The binder's footprint on GspS, the type II secretion system pilot lipoprotein of Serratia, was a mostly helical surface. It combined leucines and aromatic rings with polar side chains, including an aspartate and a threonine in a connecting loop.

Target sequence: MKKLILLSFVSCNILLTGCATSTQSNTDPTLNGQHQQQLAALIAGSEYLKENCQRSDIPAMSVLTKTAISEAKKKQWPVDETLSDTLPTEARNIINRLNQDPTPVAQKCAYFNQSLATFIEASRRQ

Starting nanobody: QVQLQESGGGLVQPGGSLRLSCAASGFTLGPFIMGWFRQAPGKEREFVAASDRLVGSTNYADSVKGRFTISTDNAKNTVYLQMNSLNSGDTAVYYCAANKFGFRPGTRPEDYDYWGQGTQVTVSS

Computed backbone of the complex, before any changes:
Amino acid sequence: MKKLILLSFVSCNILLTGCATSTQSNTDPTLNGQHQQQLAALIAGSEYLKENCQRSDIPAMSVLTKTAISEAKKKQWPVDETLSDTLPTEARNIINRLNQDPTPVAQKCAYFNQSLATFIEASRRQ
Amino acid sequence: QVQLQESGGGLVQPGGSLRLSCAASGFTLGPFIMGWFRQAPGKEREFVAASDRLVGSTNYADSVKGRFTISTDNAKNTVYLQMNSLNSGDTAVYYCAANKFGFRPGTRPEDYDYWGQGTQVTVSS
């Protein structure tokens, strides 16, 4: 079997980006889900550093949440009133999964220290 | 058990486009680092593109900059490689690669812990 058949695997990846026909004032659940997970992961990684990596300089969860929402606004992502309540909850779920993950703590600390440096700096400014 | 599954490979004419997908499964969290390598027959596996999905940063091999775009769908735990302006030099098996956590998207195969089975991309001559 020497030729690749284009048709076998083409169509399963089309529905990647949430396309809502009317998204002006409405929240698209698919886009919100992707954005909320990313924002919650920023918060969770920062809290993980505070709890596990001796980063006591990292602000409280409420400040991290405000910072994440500010980042979403800069990216022109939809932001609604529920994010301030839902993001800390989702972040705690991610923290629980981080704590259960068997990767050595030092490796998680190294990754989050590097990847989140800009986000953490922003959180300390306000 | 963790798995990476590529799809979207195929036969394409020079100047054409393809989009590759890689779905990650079995990870409790992440992987946060995902990327693409490729291997032509008789050659070493070479870096194509990678993303840190936590912050959205990307890295590209010089040979593909401006033609290829890596993107992600974090809800589906999936990374994509949009390949435009394809030429015969892009013919290869494309491999998805990942780390749960890792230092900056690395450019060497030994920087990655998890690998897919590969998907063939053939640009007709």

Residues are numbered sequentially along each chain, without an antibody scheme. All structures and effects on binding described here were computed by a predictive model, and none was measured.

At the start, the nanobody's Phe32 (CDR1), Asp52 and Leu54 (CDR2) and Phe101 (CDR3) gathered around target Tyr111, while its Lys100 reached the target's loop. Each mutant was made from, and compared with, the best design so far, called the incumbent.

The first mutant combined Phe32Arg with Val55Asp, and predicted binding was sharply reduced. Binder Phe32 had rested against target Tyr111 and Phe112, and binder Val55 against target Ser115. The mutant could not be placed reliably, so its contacts are unknown, but putting charges where nonpolar side chains had been sheltered from water was plausibly costly.

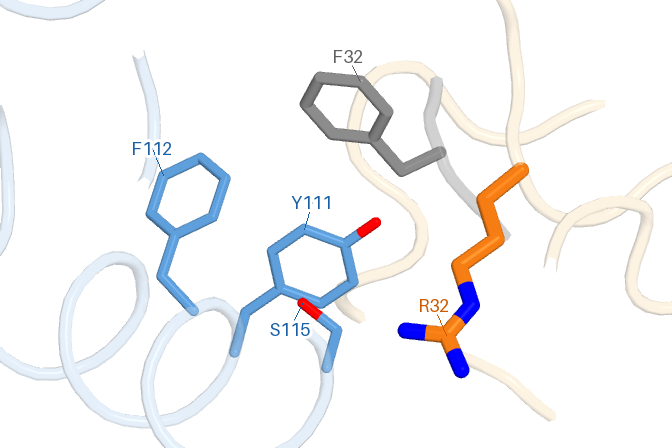
Phe32Arg beside target Tyr111, Phe112 and Ser115, with the old side chain gray, the new one orange and target residues blue. In every panel, a dashed line is a polar contact in that particular model; the text counts only contacts that most of the models share.

Thr28Tyr with Leu54Ile was predicted to be strongly deleterious. Binder Thr28 had only grazed target Arg97, whereas Leu54 had nestled among target Ala41, Leu42, Tyr111, Phe112 and Leu116. Isoleucine branches closer to the backbone and may fit that hollow poorly, although without a dependable structure the bulky new tyrosine also remained a suspect.

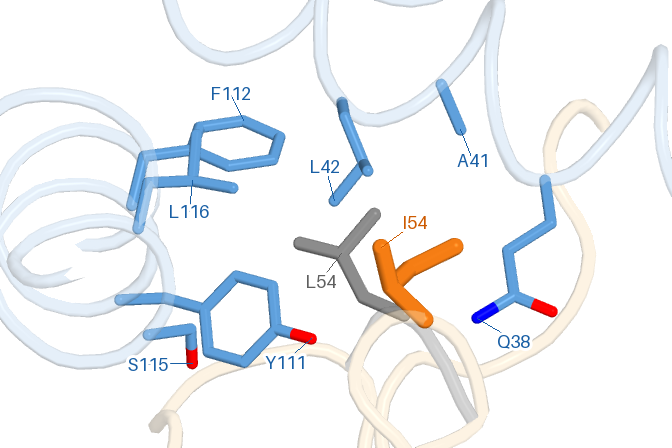
Leu54Ile overlaid on the incumbent's pose, among target Ala41, Leu42, Phe112 and Leu116.

With Arg53Asn and Phe101Glu, the modelled interface deteriorated badly, leaving no clear binding mode. Binder Arg53 had hardly reached target Gln38, but the Phe101 ring had lain against target Leu98, Asp101, Thr103, Lys108, Tyr111 and Phe112. Glutamate would probably lose that packing and bring a negative charge near the target's aspartate.

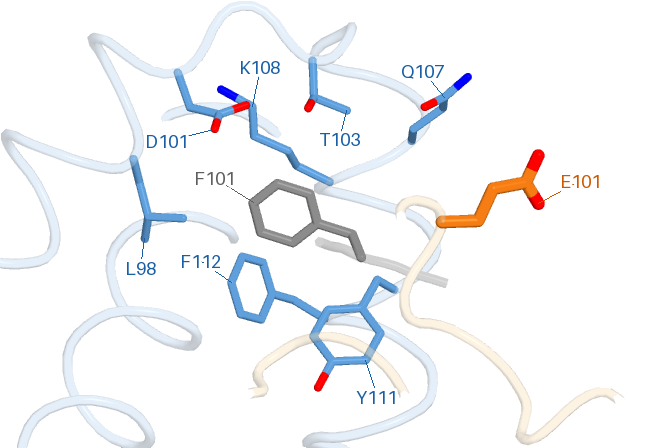
Phe101Glu overlaid on the incumbent's pose, near target Leu98, Asp101, Lys108 and Tyr111.

Leu29Ser together with Phe103Gly was predicted to strengthen binding, and this mutant became the incumbent. Binder Leu29 had leaned on target Ile94, Arg97 and Leu98. The serine kept the Leu98 contact and gained a backbone hydrogen bond with target Asp101, while binder Thr28 settled against target Gln100 and Asp101. In CDR3, glycine gave up most of the phenylalanine's contact with target Gln114. A smaller residue 29 may have let CDR1 sit closer, though neither substitution was tested alone.

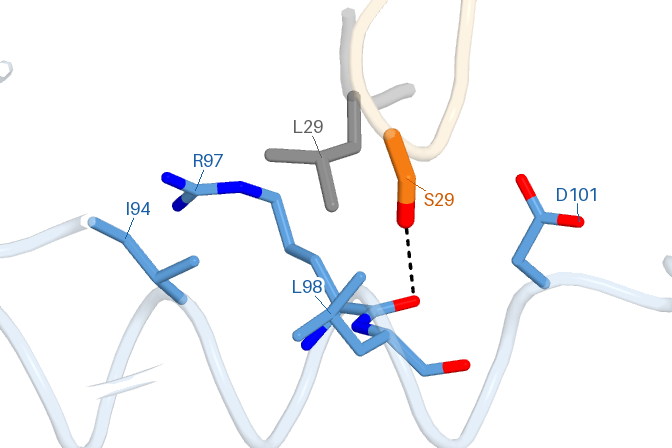
Leu29Ser with target Ile94, Arg97, Leu98 and Asp101.

Next came Thr28Tyr and Phe101Asn, which greatly reduced predicted binding. Tyrosine replaced the threonine now touching target Gln100 and Asp101, and asparagine replaced the ring beside target Tyr111 and Phe112. No trustworthy complex emerged, but a short polar amide seemed unlikely to fill the space the ring had occupied.

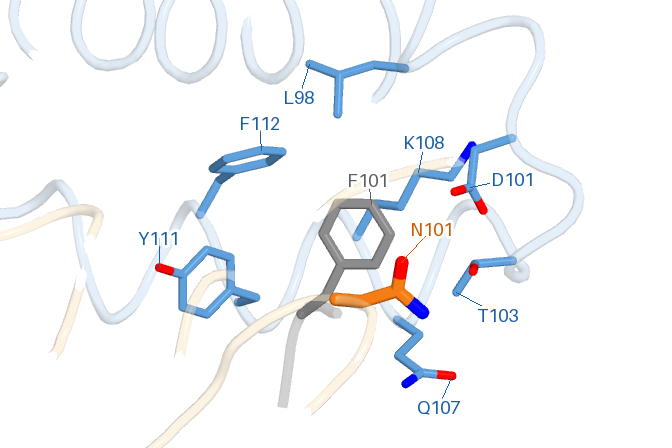
Phe101Asn superimposed on the incumbent's pose, with target Leu98, Lys108, Tyr111 and Phe112.

The CDR2 pair Asp52Ala and Arg53Lys was predicted to weaken binding severely. Binder Asp52 had both touched and hydrogen-bonded to target Tyr111, and alanine's side chain cannot make such a bond. Lysine preserved the charge at a marginal position, so the lost aspartate was the likelier cause, though the mutant's placement was unresolved.

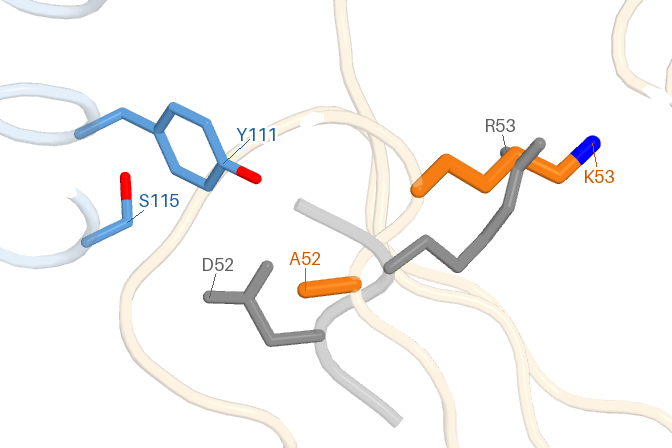
Asp52Ala and Arg53Lys with target Tyr111 and Ser115.

When Ser29Lys was paired with Gly103Ile, the modelled interface deteriorated drastically. Binder Ser29 had sat against target Leu98 and Asp101, and Gly103 had skimmed target Tyr111 and Gln114. The new contacts could not be established. Bulk alone was an incomplete explanation, since the starting design had large residues at both positions, so lysine's charge or isoleucine's branching may have mattered.

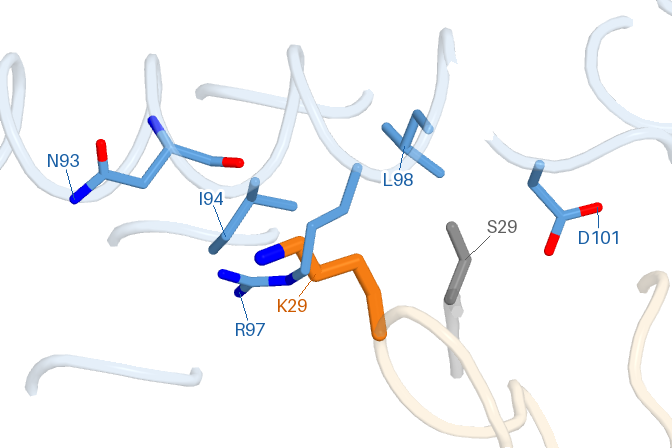
Ser29Lys laid onto the incumbent's pose, beside target Ile94, Arg97, Leu98 and Asp101.

Thr28Glu with Val55Ser was predicted to be roughly neutral, and the incumbent stayed. The glutamate touched target Asp101 and Pro102, putting like charges close together. The serine made a backbone hydrogen bond with target Ser115, which the valine had only brushed. A gain may have offset a loss, or both positions may simply be tolerant.

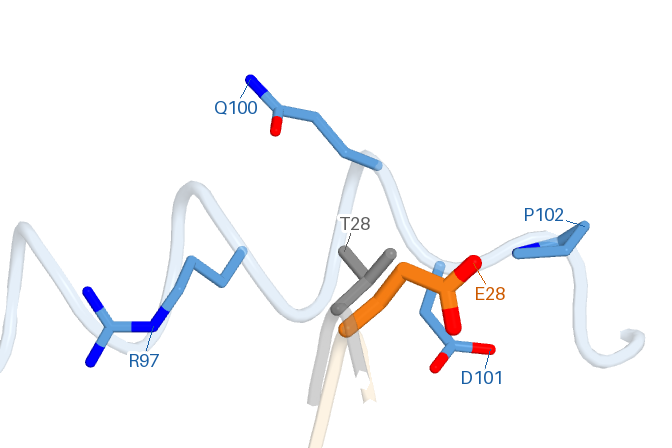
Thr28Glu with target Arg97, Gln100, Asp101 and Pro102.

For Phe32Leu plus Ile33Leu, predicted binding was much reduced, and the model found no convincing arrangement. Binder Phe32 had met the rings of target Tyr111 and Phe112, while Ile33 had made only glancing contact. Both replacements were still hydrophobic, which suggests that shape mattered, perhaps the flat aromatic face at position 32.

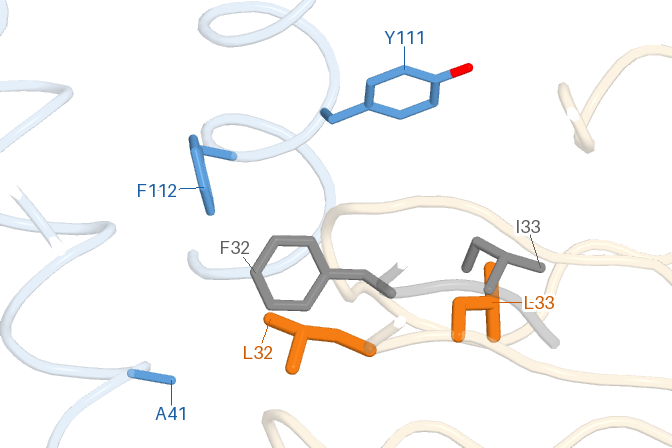
Phe32Leu and Ile33Leu with target Ala41, Tyr111 and Phe112.

Ser29Ala and Phe101Tyr came next. The modelled interface improved, and both were carried forward. Alanine lost the backbone hydrogen bond with target Asp101 but lay against target Arg97, Leu98 and Asp101, and tyrosine kept the same neighbors as phenylalanine. A methyl group may suit the target's leucine better, and a ring hydroxyl may suit the polar rim, but the contacts did not show which substitution helped.

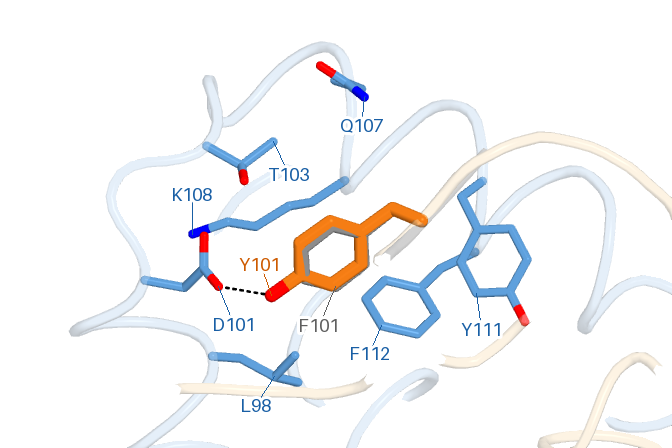
Phe101Tyr among target Leu98, Asp101, Thr103, Lys108, Tyr111 and Phe112.

A mutant bearing Asp52Trp and Gly102Leu was predicted to bind far more weakly. In the new incumbent, Asp52 hydrogen-bonded to target Tyr111 and Ser115, and binder Gly102 just reached that same tyrosine. The mutant's geometry was uncertain, but the larger side chains could have crowded the tyrosine while sacrificing those bonds.

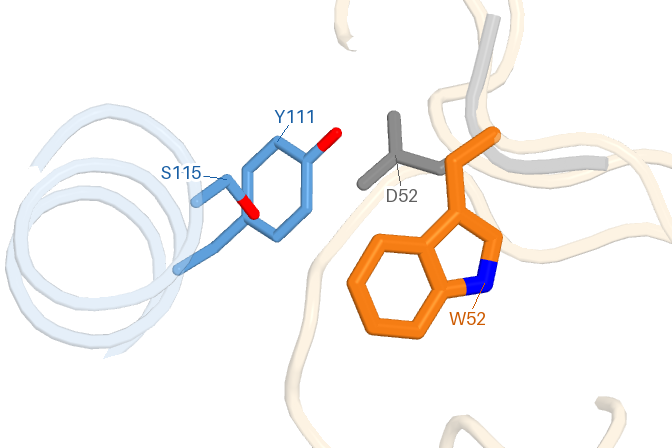
Asp52Trp overlaid on the incumbent's pose, next to target Tyr111 and Ser115.

Combining Phe32Leu with Asp52Ile was predicted to be highly deleterious. It removed both the ring that met target Tyr111 and Phe112 and the carboxylate that bonded to target Tyr111 and Ser115. Either loss could explain why the nanobody no longer had a well-defined position on the target.

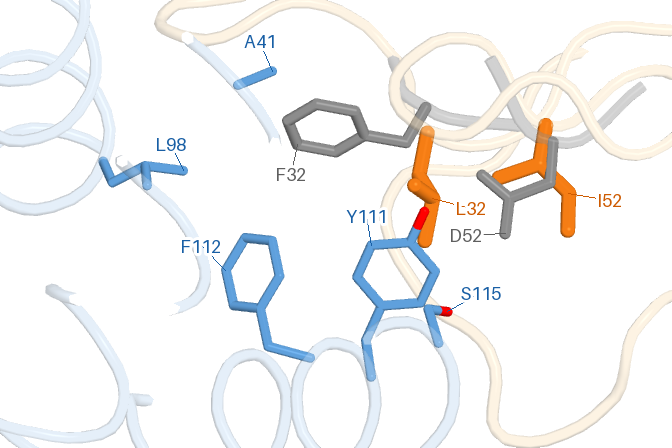
Phe32Leu and Asp52Ile laid onto the incumbent's pose, with target Tyr111, Phe112 and Ser115.

Arg53Asn returned alongside Lys100His, and predicted binding dropped steeply. Binder Lys100 had formed a salt bridge with target Asp101 and a hydrogen bond with target Thr103. Histidine, shorter and mostly uncharged, would struggle to do the same. No reliable structure confirmed this, however, and Arg53Asn could have contributed despite its peripheral location.

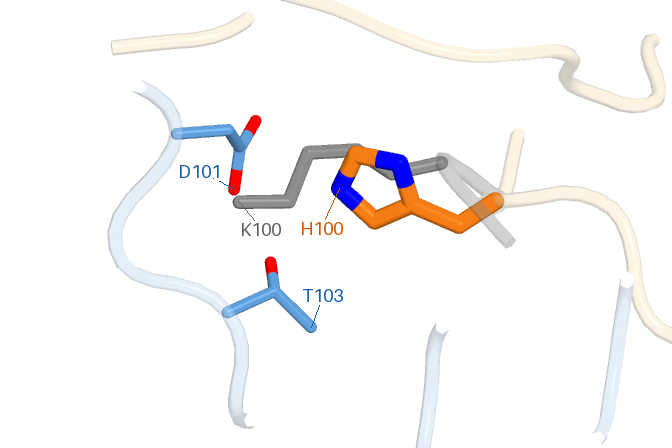
Lys100His superimposed on the incumbent's pose, facing target Asp101 and Thr103.

Tyr101Phe with Gly103Ala left predicted binding essentially unchanged, so neither was kept. The restored phenylalanine touched the same target residues as the tyrosine, and the alanine only skirted target Tyr111, Gln114 and Ser115. Either ring apparently served at binder position 101, hinting that the hydroxyl added little, unless the alanine masked its loss.

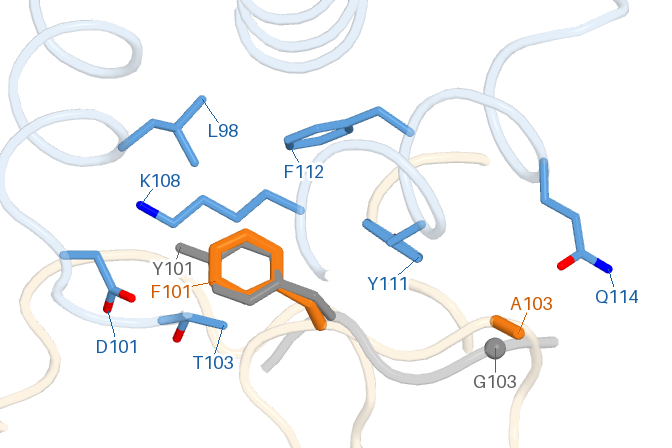
Tyr101Phe and Gly103Ala with target Leu98, Asp101, Tyr111, Phe112 and Gln114.

Under Leu54Phe and Tyr101Arg, the modelled interface deteriorated severely, and no new contacts could be trusted. Phenylalanine may have been too large for the leucine's hollow by target Ala41, Leu42 and Leu116. Arginine, meanwhile, would have exchanged a well-packed ring for a positive charge near target Lys108.

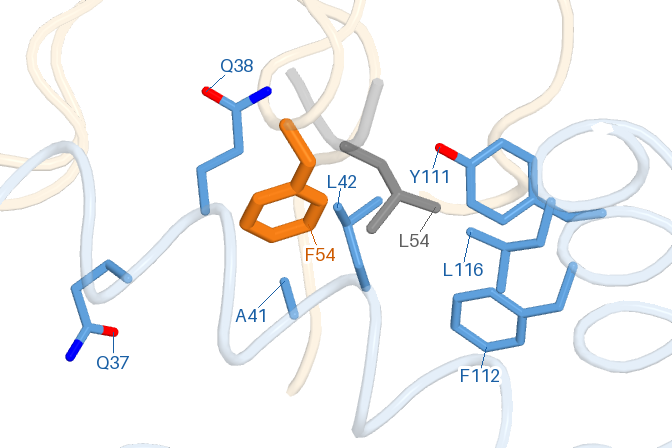
Leu54Phe overlaid on the incumbent's pose, among target Gln38, Ala41, Leu42 and Leu116.

Val55Lys and Tyr101Ala were predicted to weaken binding greatly. Binder Val55 had lain at the fringe, near target Gln38, Leu42 and Ser115, whereas Tyr101 had spanned the space from the target's loop to its aromatic pair. The model did not settle on a complex, and the missing ring was the more obvious suspect.

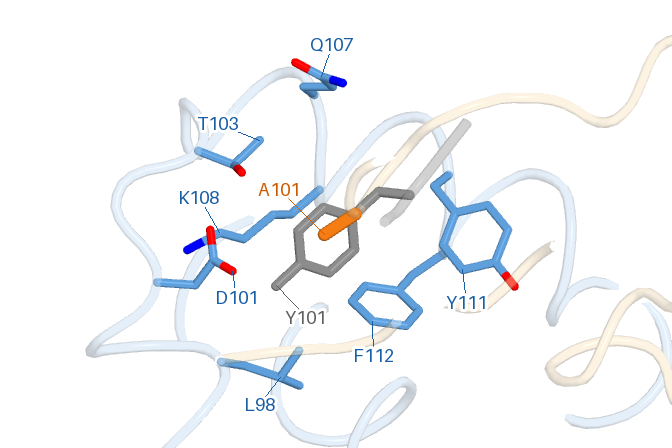
Tyr101Ala laid onto the incumbent's pose, with target Leu98, Thr103, Tyr111 and Phe112.

With Ala29Gly and Gly56Tyr, predicted binding was heavily reduced. Glycine removed the methyl group from a residue touching target Arg97, Leu98 and Asp101, and tyrosine added bulk where the binder had scarcely met target Gln38. A floppier CDR1 or a distorted CDR2 could be responsible, but the structure was too uncertain to say.

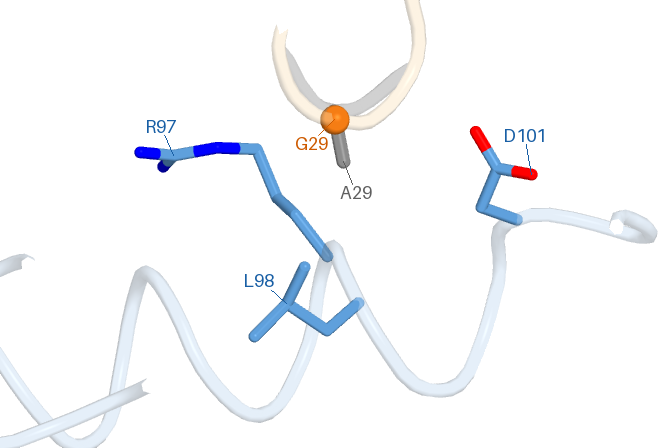
Ala29Gly superimposed on the incumbent's pose, beside target Arg97, Leu98 and Asp101.

The CDR3 substitutions Lys100Asn and Gly102Ile were predicted to be very deleterious, yielding no credible docking. Asparagine could not replace the lysine's salt bridge to target Asp101, and isoleucine may have crowded target Tyr111 or restricted a turn that glycine had allowed.

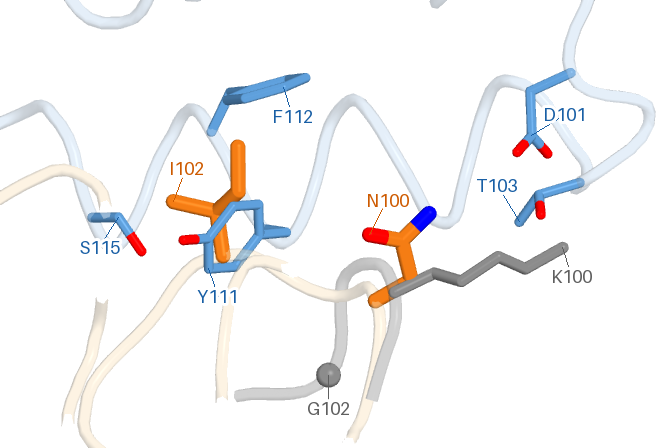
Lys100Asn and Gly102Ile overlaid on the incumbent's pose, with target Asp101, Thr103 and Tyr111.

The best design overall was the mutant that introduced Ser29Ala and Phe101Tyr. It differed from the starting nanobody by Leu29Ala, Phe101Tyr and Phe103Gly, with greatly improved predicted binding and a confidently modelled interface.

Final sequence: QVQLQESGGGLVQPGGSLRLSCAASGFTAGPFIMGWFRQAPGKEREFVAASDRLVGSTNYADSVKGRFTISTDNAKNTVYLQMNSLNSGDTAVYYCAANKYGGRPGTRPEDYDYWGQGTQVTVSS

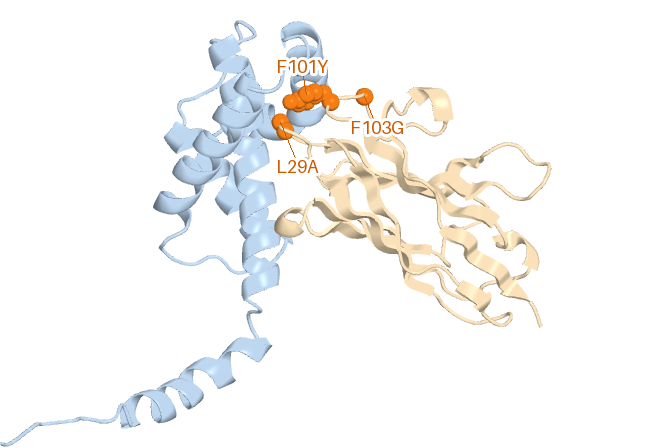
The final complex, with the target pale blue, the binder pale orange and side chains that differ from the start as orange spheres.

Taken together, the predictions favored a binder that surrounds target Tyr111 and Phe112. On the nanobody, that meant phenylalanine at 32, tyrosine or phenylalanine at 101, and leucine at 54 in the adjoining hydrophobic hollow. They also favored keeping the polar anchors: binder Asp52 for hydrogen bonds to target Tyr111 and Ser115, and binder Lys100 for target Asp101 and Thr103. Framework Asp73 hydrogen-bonded to target Gln34 but was never varied.

Around that core, the best predictions came with small residues: alanine or serine at binder position 29 and glycine or alanine at 103. Positions 28 and 55 tolerated glutamate and serine together. The changes to avoid, by these predictions, were removing either aromatic ring, reshaping Leu54, replacing a polar anchor, putting lysine or glycine at 29, and adding bulk at Gly56 or Gly102. Because every mutant carried paired substitutions, each of these single-position preferences remains an inference.